The target is a VRR-NUC domain-containing protein from Caudoviricetes, the tailed phages. The site of interest spans helices, strands and loops, mostly toward the C-terminal end of the chain shown.

Target sequence: MLEASIEKYLIGVVKKYQGISLKLVPFGLKGIPDRLIVLPGPRIIFCELKRPEGGRYSPHQIEWRRRLTALGCEWAGVKTKAEVDALIGGTPNEQ

The binder is a nanobody, which starts as: QVQLQESGGGLVQPGGSLRLSCAASGTTLKSYTVGWYRQAPGKERELVASINVIGITFYAESVEGRFTISRDNVKNTLYLQMNSLKPEDTAMYYCRDFNTDSWGQGTQVTVSS

Backbone model:
């Protein structure tokens, strides 16, 4: 699955659950998560979209994960549509 | 240091049941999305069940209605109850915390007649 395809799916699922998905476009920062997800509750997720080739997280990405987690933020890496559904709160056959 | 240890696999006949466990240390399983994956030889790992931060569960279509994920906060342990097992469920089973990219050693489930 292409990263662009999973990103489009993520945006759709977030919207389905009444949320907002914001693309984070860093100015001079390396390894910042790809998207900020805001869901009712509130629930805020720093979401990293993994490459299909199974690439490792860079040292900068690992450091951002560590810092955000230490602040109590939810950080998650997702690679597949199933993982998006698992993260955001849907079952494959929503009831 | 976060550590996840899978157990409970084994050999079982079709139609049988197994309960997998994932004991965690260095983290509180309730705080993150956690789930079970499986990998058969020659295939990619696939997510089969998860429970997220707000308690919502996810199941792959192939296991829905047969598998049940649960979390025991007293024991800090994640479970997968597997009922009505089929030969197609044969795989190495892993637990995973979505807040990290760490994998345990896994526990083998073999379903054969």
């Amino acid at each position: 699955m292409l990263e662009a395809s999973i990103e489009k799916y993520l945006i759709g699922v977030v919207k389905k659950y009444q949320g907002i998905s914001l693309k984070l476009v860093p100015f001079g920062l390396k390894g910042i998560p790809d998207r900020l997800i805001v869901l009712p509750g509130p629930r805020i997720i720093f979401c990293e979209l993994k490459r299909p080739e199974g690439g490792r997280y860079s040292p900068h990405q690992i450091e951002w994960r560590r810092r955000l987690t230490a602040l109590g933020c939810e950080w998650a890496g997702v690679k597949t549509k199933a993982e998006v559904d698992a993260l955001i709160g849907g079952t494959p056959n929503e009831q | 240091q976060v550590q996840l240890q899978e157990s409970g696999g084994g050999l079982v006949q079709p139609g049988g049941s197994l309960r997998l466990s994932c004991a965690a240390s260095g983290t509180t399983l309730k705080s993150y999305t956690v789930g079970w994956y499986r990998q058969a030889p020659g295939k990619e790992r696939e997510l089969v069940a998860s429970i997220n931060v707000i308690g919502i569960t996810f199941y792959a279509e192939s296991v829905e209605g047969r598998f049940t994920i649960s979390r025991d906060n007293v024991k800090n342990t994640l479970y997968l109850q597997m009922n009505s097992l089929k030969p197609e469920d044969t795989a190495m089973y892993y637990c995973r915390d979505f807040n990290t990219d760490s994998w345990g050693q896994g526990t083998q489930v073999t379903v054969s007649s």

Numbering is sequential along each chain and follows no antibody scheme. Every structure and binding effect here is computed, not measured.

At the outset, binder Y37, L47, R96 and F98 gather around target E83, with R96 forming a salt bridge, while binder F58 rests on the same helix. Each candidate is built on, and compared with, the best design so far, which we call the template.

Tell me, do V53T and F98P together affect binding? They seem to: predicted binding weakens sharply. In the template, V53 in CDR2 lies against target E74, and F98 in CDR3 covers target E83 and A86. The candidate cannot be placed reliably on the target. Proline removes both an aromatic ring and a backbone NH, a plausible cause, though this pair alone cannot assign blame.

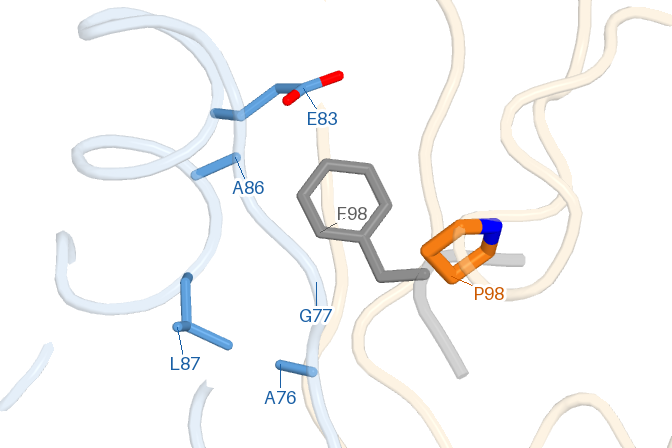
F98P near target A76, G77, E83, A86 and L87, with the old side chain gray, the new one orange and target residues blue. In every panel, a dashed line is a polar contact in that particular model; the discussion ignores those that don't recur across predictions.

Would the N52D, N99F candidate be predicted to bind less well than the template? Yes, much weaker binding is predicted. Binder N52 hydrogen-bonds to the backbone of target L87, while binder N99 grazes target R65, T69 and W75. No dependable complex emerges after the substitutions. Neither new side chain can donate a hydrogen bond as asparagine does, and phenylalanine may also be too bulky.

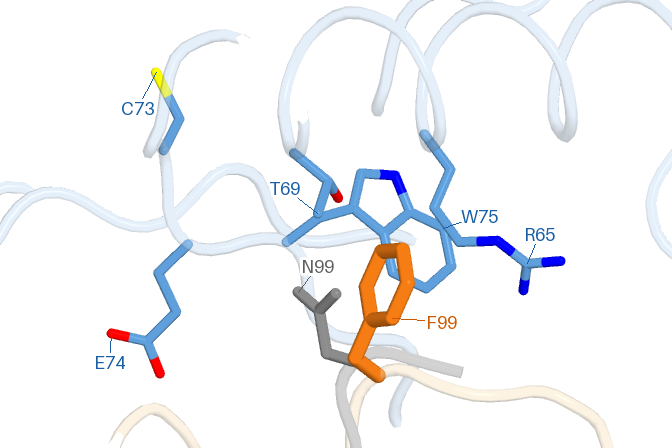
N99F laid onto the template's pose, near target R65, T69 and W75.

Would T33Q with F58H be considered an affinity-maturing change? No, it greatly erodes predicted affinity. Binder T33 in CDR1 sits just within reach of target R43, E74, A86 and L87, and binder F58 covers target A82, D85 and A86. The candidate's placement is uncertain, so we can only infer that glutamine needs more room or that polar histidine suits the alanines poorly.

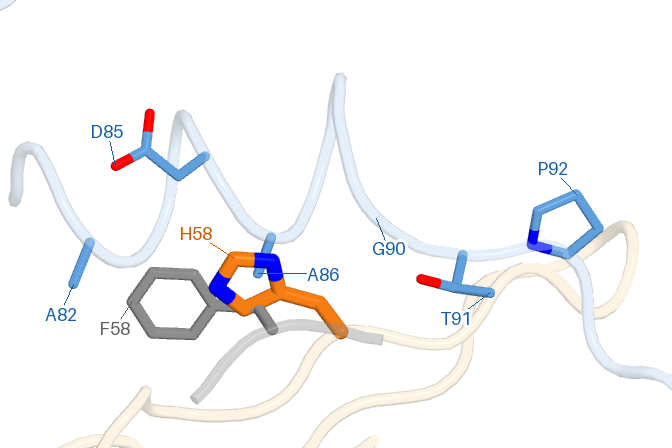
F58H beside target A82, D85 and A86.

Does binding survive K30S and V53T intact? Yes, and it is predicted to improve. Binder position 30 has no lasting target contact before or after. Threonine at 53 keeps valine's shape and its contact with target E74, but adds a hydroxyl and hydrogen bonds to target R43 and E74. That arginine also gains a hydrogen bond from binder T33 and packing from binder N52. This polar network is the likelier explanation, though K30S may contribute. Both substitutions enter the template.

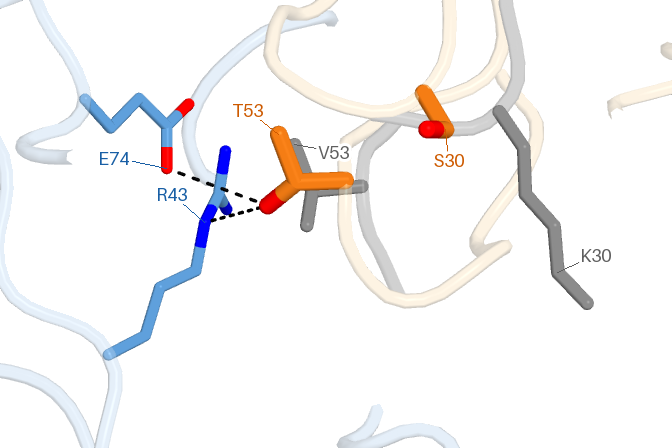
V53T and K30S, shown with target R43 and E74.

Could you tell me whether T33Q and T53R improve predicted affinity? No, modelled affinity drops steeply. Both binder threonines hydrogen-bond to target R43 in the template, and without them no convincing binding mode appears. Arginine might seem a good partner for target E74, but it would also bring positive charge toward R43, and both replacements may be too long.

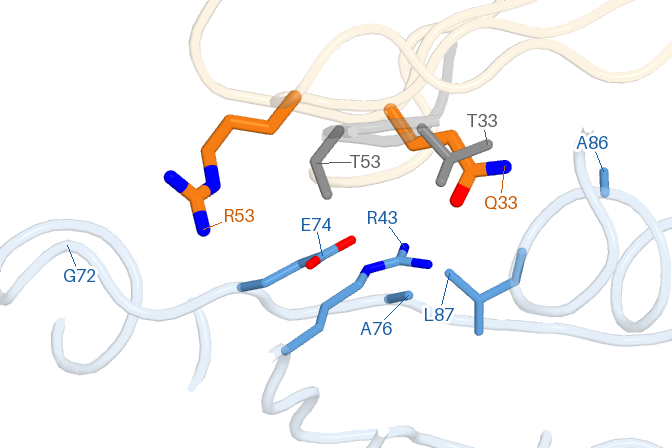
T33Q and T53R near target R43, E74 and L87.

Do R96K and F98P affect how the binder holds the target? They seem to: computed binding is far weaker. Binder R96 pairs with target E83. Binder F98 now contacts target A76, V78, E83, A86 and L87, and its backbone hydrogen-bonds to that of target G77. The candidate has no trustworthy placement. Lysine keeps the charge but not arginine's geometry, and proline, present in both this loss and the first, probably disrupts the backbone pairing.

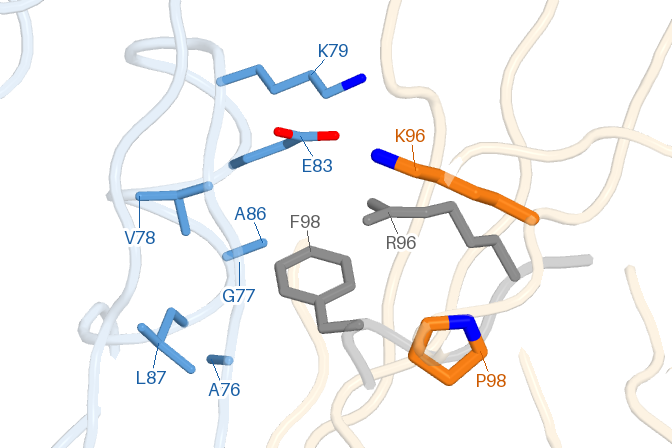
F98P and R96K near target G77, V78 and E83.

Is poorer binding to be expected from I56P with F98S? Yes, far poorer binding is expected. At binder position 56, proline keeps contact with target G90 and trades target T91 for P92. Serine at 98 keeps the backbone bond to target G77 but packs only against target A76, suggesting that the ring itself matters. The salt bridge from binder R96 and the bond from binder N99 to target T69 also vanish. A new backbone bond between binder T57 and target T91 does not compensate.

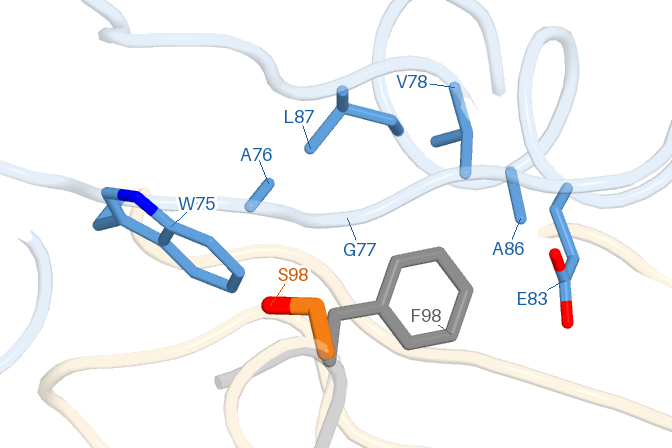
F98S among target A76, G77, V78, E83, A86 and L87.

Would F58N with D101F count as affinity maturation? No, predicted affinity erodes. Binder F101 extends the aspartate's contact with target Y57 to target I62, R65 and W75. Binder N58, however, gives up the ring's contacts with target A82 and A86 while gaining a hydrogen bond to the backbone of target D85. Lost nonpolar cover on the helix may outweigh the gains, but the two effects are not separated.

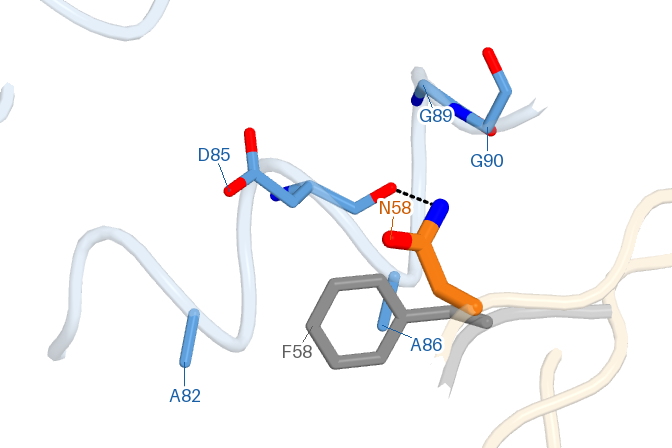
F58N beside target A82, D85 and A86.

Does binding come through N52W and F58I intact? No, it is predicted to weaken greatly. In the template, N52 leans on target R43 and F58 lies along the target helix. The candidate finds no reliable fit. Tryptophan may crowd a space suited to a small residue, and branched isoleucine may be a poor stand-in for a flat ring.

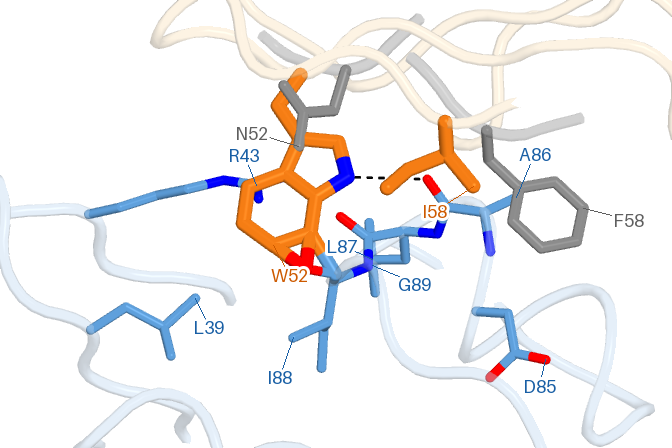
N52W and F58I near target R43, D85, A86 and L87.

Would you kindly tell me whether Y32N and I56R improve modelled affinity? Yes, predicted affinity improves greatly. Binder I56 only rested against target G90 and T91. Arginine keeps those contacts, reaches target P92 and hydrogen-bonds to the backbone of target G89 and G90, while binder T57 pairs its backbone with T91. Glycine-rich loops leave carbonyls accessible, which probably suits arginine's long reach and hydrogen-bond donors. Binder N32 gives up tyrosine's contact with target T69 and merely brushes target W75, and binder T33 loses its bond to target R43. The contacts thus point to I56R without isolating it. Both substitutions join the template.

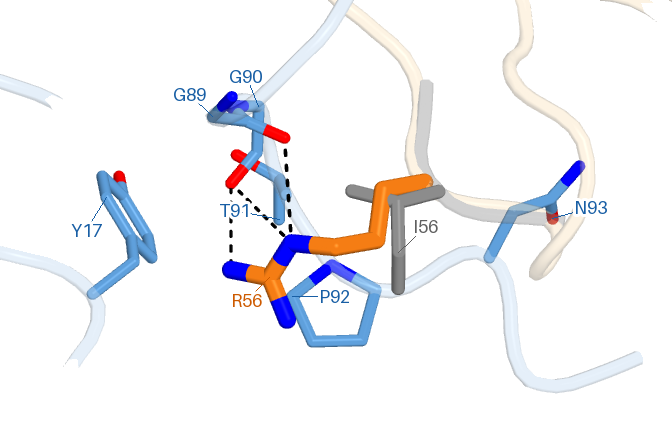
I56R beside target G89, G90, T91 and P92.

Tell me whether T33I and F58M affect binding. They seem to: modelled binding weakens severely. Binder I33 touches target L87 as threonine did, but M58 only skims the helix that phenylalanine covered. Binder R96 and F98 also lose their bonds to target G77, and binder N52 leaves target R43, suggesting that the whole nanobody sits differently.

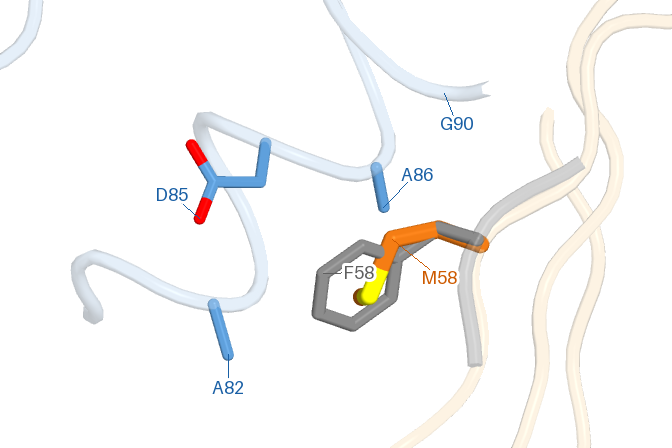
F58M near target A82, D85, A86 and G90.

Would the N52Y, F58I candidate be expected to bind less well than the template? Yes, much weaker binding is expected. Binder N52 now both contacts target R43 and bonds to the backbone of target L87. Once again, a large aromatic there, combined with isoleucine in place of the helix-covering F58, leaves no credible complex. Either substitution could be responsible.

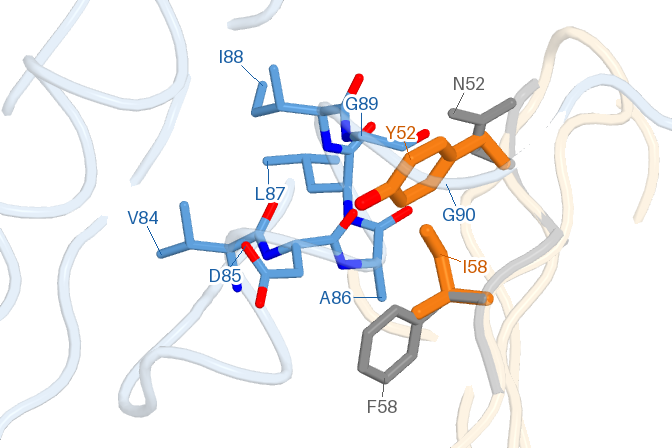
N52Y and F58I laid onto the template's pose, near target D85, A86 and L87.

Is T57N with F98I an affinity-maturing change? No, computed affinity erodes badly. Binder N57 keeps the backbone bond to target T91 and adds a hydrogen bond to target N93. Binder I98 contacts target E83 and L87, but loses the ring's hold on target A76, V78 and A86, along with the backbone bond to G77. Binder Y37 also loses its bond to E83. Hydrophobicity alone appears insufficient at position 98.

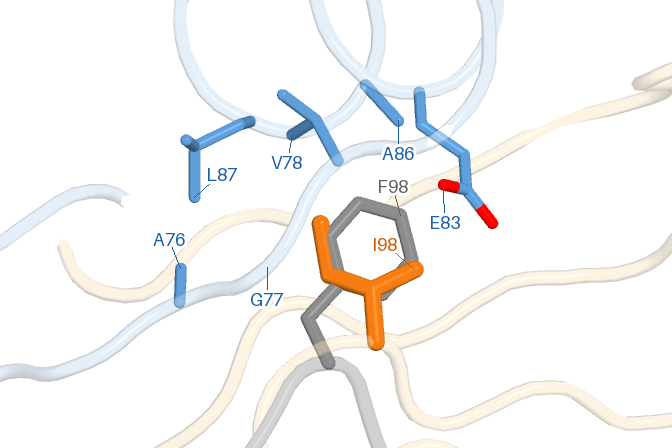
F98I among target A76, G77, V78, E83 and L87.

Does binding survive S31D and T33N intact? No, it is predicted to be much weaker. Binder position 31 loses its faint contact with target E74, perhaps through repulsion between acids, and N33 no longer sits snugly against target L87. The bonds from binder R96 and F98 to target G77 disappear too, so T33 may help seat CDR3.

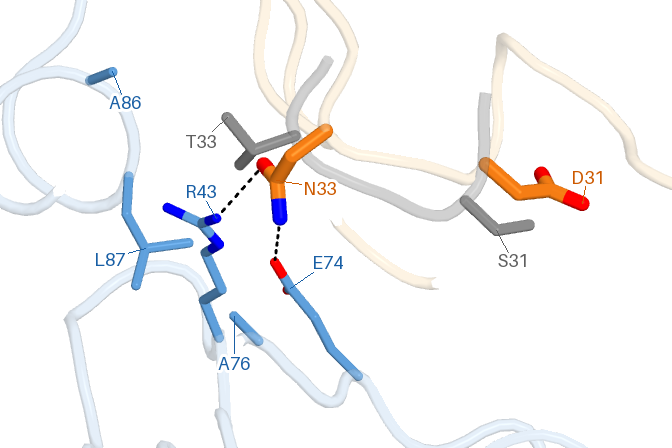
T33N and S31D near target R43, E74 and L87.

May I ask whether S31G and F98E improve computed affinity? No, predicted affinity falls a long way. Binder S31 has only a glancing contact with target E74, whereas F98 fills a largely nonpolar patch. The candidate cannot be positioned with confidence. Placing glutamate in that patch, next to target E83, is the likelier problem, although glycine could loosen CDR1.

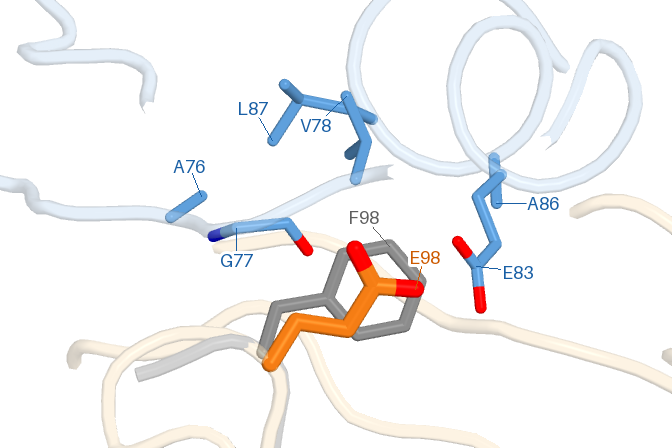
F98E laid onto the template's pose, near target A76, V78, E83 and A86.

Do S31N and T57S affect binding? They don't appear to: the prediction is about the same. Binder position 31 stays at the fringe of target E74. Serine at 57 keeps the backbone bond to target T91 and exchanges packing against target N93 for a hydrogen bond, and the backbone of binder G55 gains a bond to N93. Backbone pairing presumably has little need of threonine's methyl group. The template stays as it is.

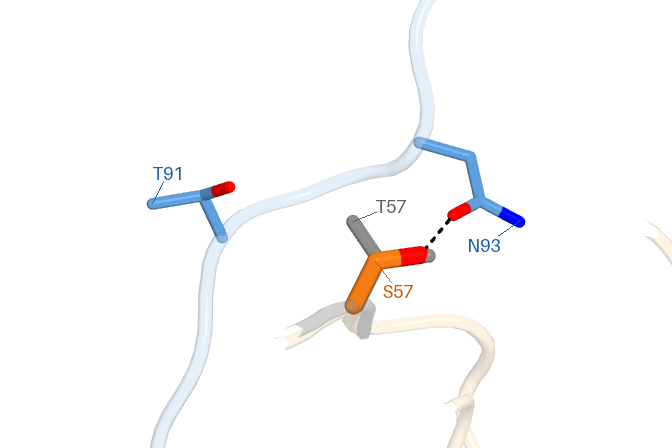
T57S beside target T91 and N93.

Would weaker binding be predicted for F98K with N99D? Yes, far weaker binding is predicted. In the template, N99 hydrogen-bonds to target T69 and the backbone of target W75, and its own backbone bonds to target R65. No reliable arrangement is found for the candidate. Lysine would put a charge in the nonpolar patch under binder F98, and aspartate lacks asparagine's donor group, so both may be costly.

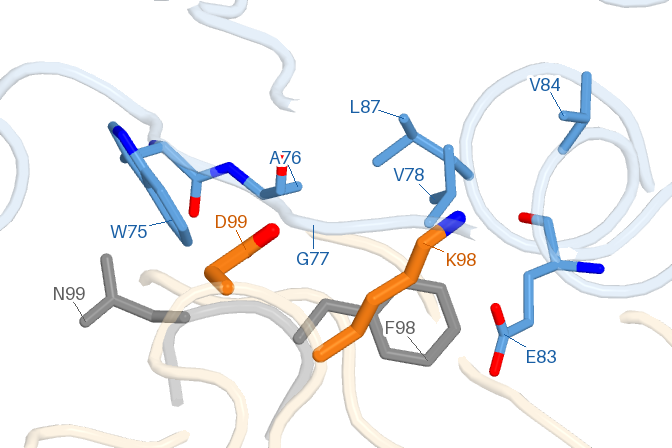
F98K and N99D laid onto the template's pose, near target W75, A76, V78 and E83.

Would I51N with D101H be considered affinity-maturing? No, modelled affinity erodes. Binder position 51 hardly reaches target N93 in either form. Binder H101 keeps the contact with target Y57 and adds a hydrogen bond to target R65. These contacts do not explain the loss.

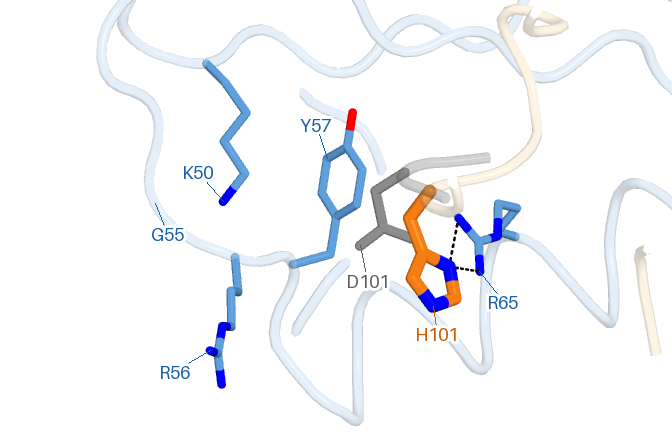
D101H near target Y57 and R65.

Does binding withstand T33I and D101E? No, it is predicted to weaken greatly. Binder I33 contacts target A86 as well as L87. Binder E101 stays against target Y57, bonds to its backbone and reaches target R56. Elsewhere, though, binder R96 loses its bond to target G77, binder F98 leaves target V78, and binder N99 loses its bond to target T69. The larger side chains may gain local contacts by displacing CDR3.

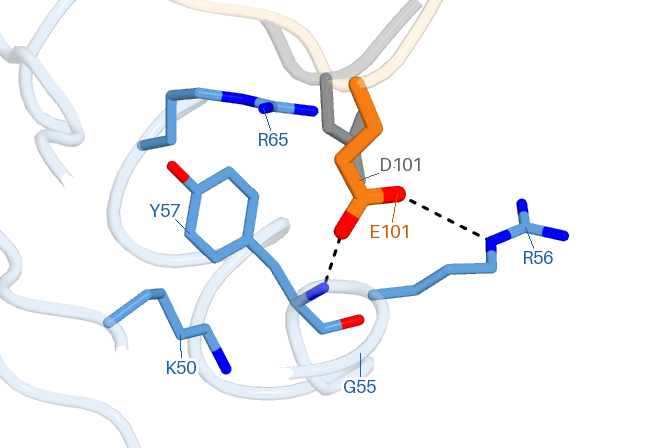
D101E near target R56, Y57 and R65.

The best design overall is therefore the template carrying K30S, Y32N, V53T and I56R, with a confidently modelled interface and far better predicted binding than the start.

Its sequence is: QVQLQESGGGLVQPGGSLRLSCAASGTTLSSNTVGWYRQAPGKERELVASINTIGRTFYAESVEGRFTISRDNVKNTLYLQMNSLKPEDTAMYYCRDFNTDSWGQGTQVTVSS

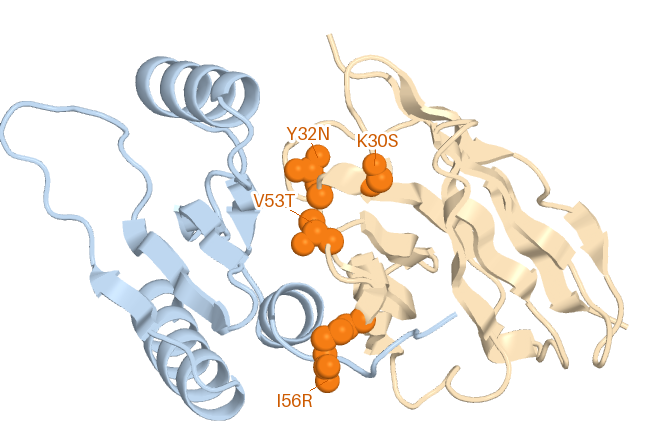
The whole final complex, with the target pale blue, the binder pale orange and side chains that differ from the start as orange spheres.

What, then, does this target want from a binder? The predictions favor phenylalanine at binder positions 58 and 98, the first over target A82, D85 and A86, the second bridging that helix and the strand at target A76 to V78. They favor keeping binder Y37, L47 and R96 around target E83, and asparagines at binder 52 and 99 to bond with the target backbone. The predicted gains accompany a small hydroxyl side chain at binder 53, facing target R43 and E74, and arginine at binder 56, reaching the backbone of target G89 and G90. Either threonine or serine seems acceptable at binder 57.

Since the substitutions come in pairs, the warnings are inferences. The predictions disfavor replacing either phenylalanine, enlarging binder T33, N52 or T53, and adding contacts at the expense of existing ones, especially the CDR3 hydrogen bonds to target G77 and T69.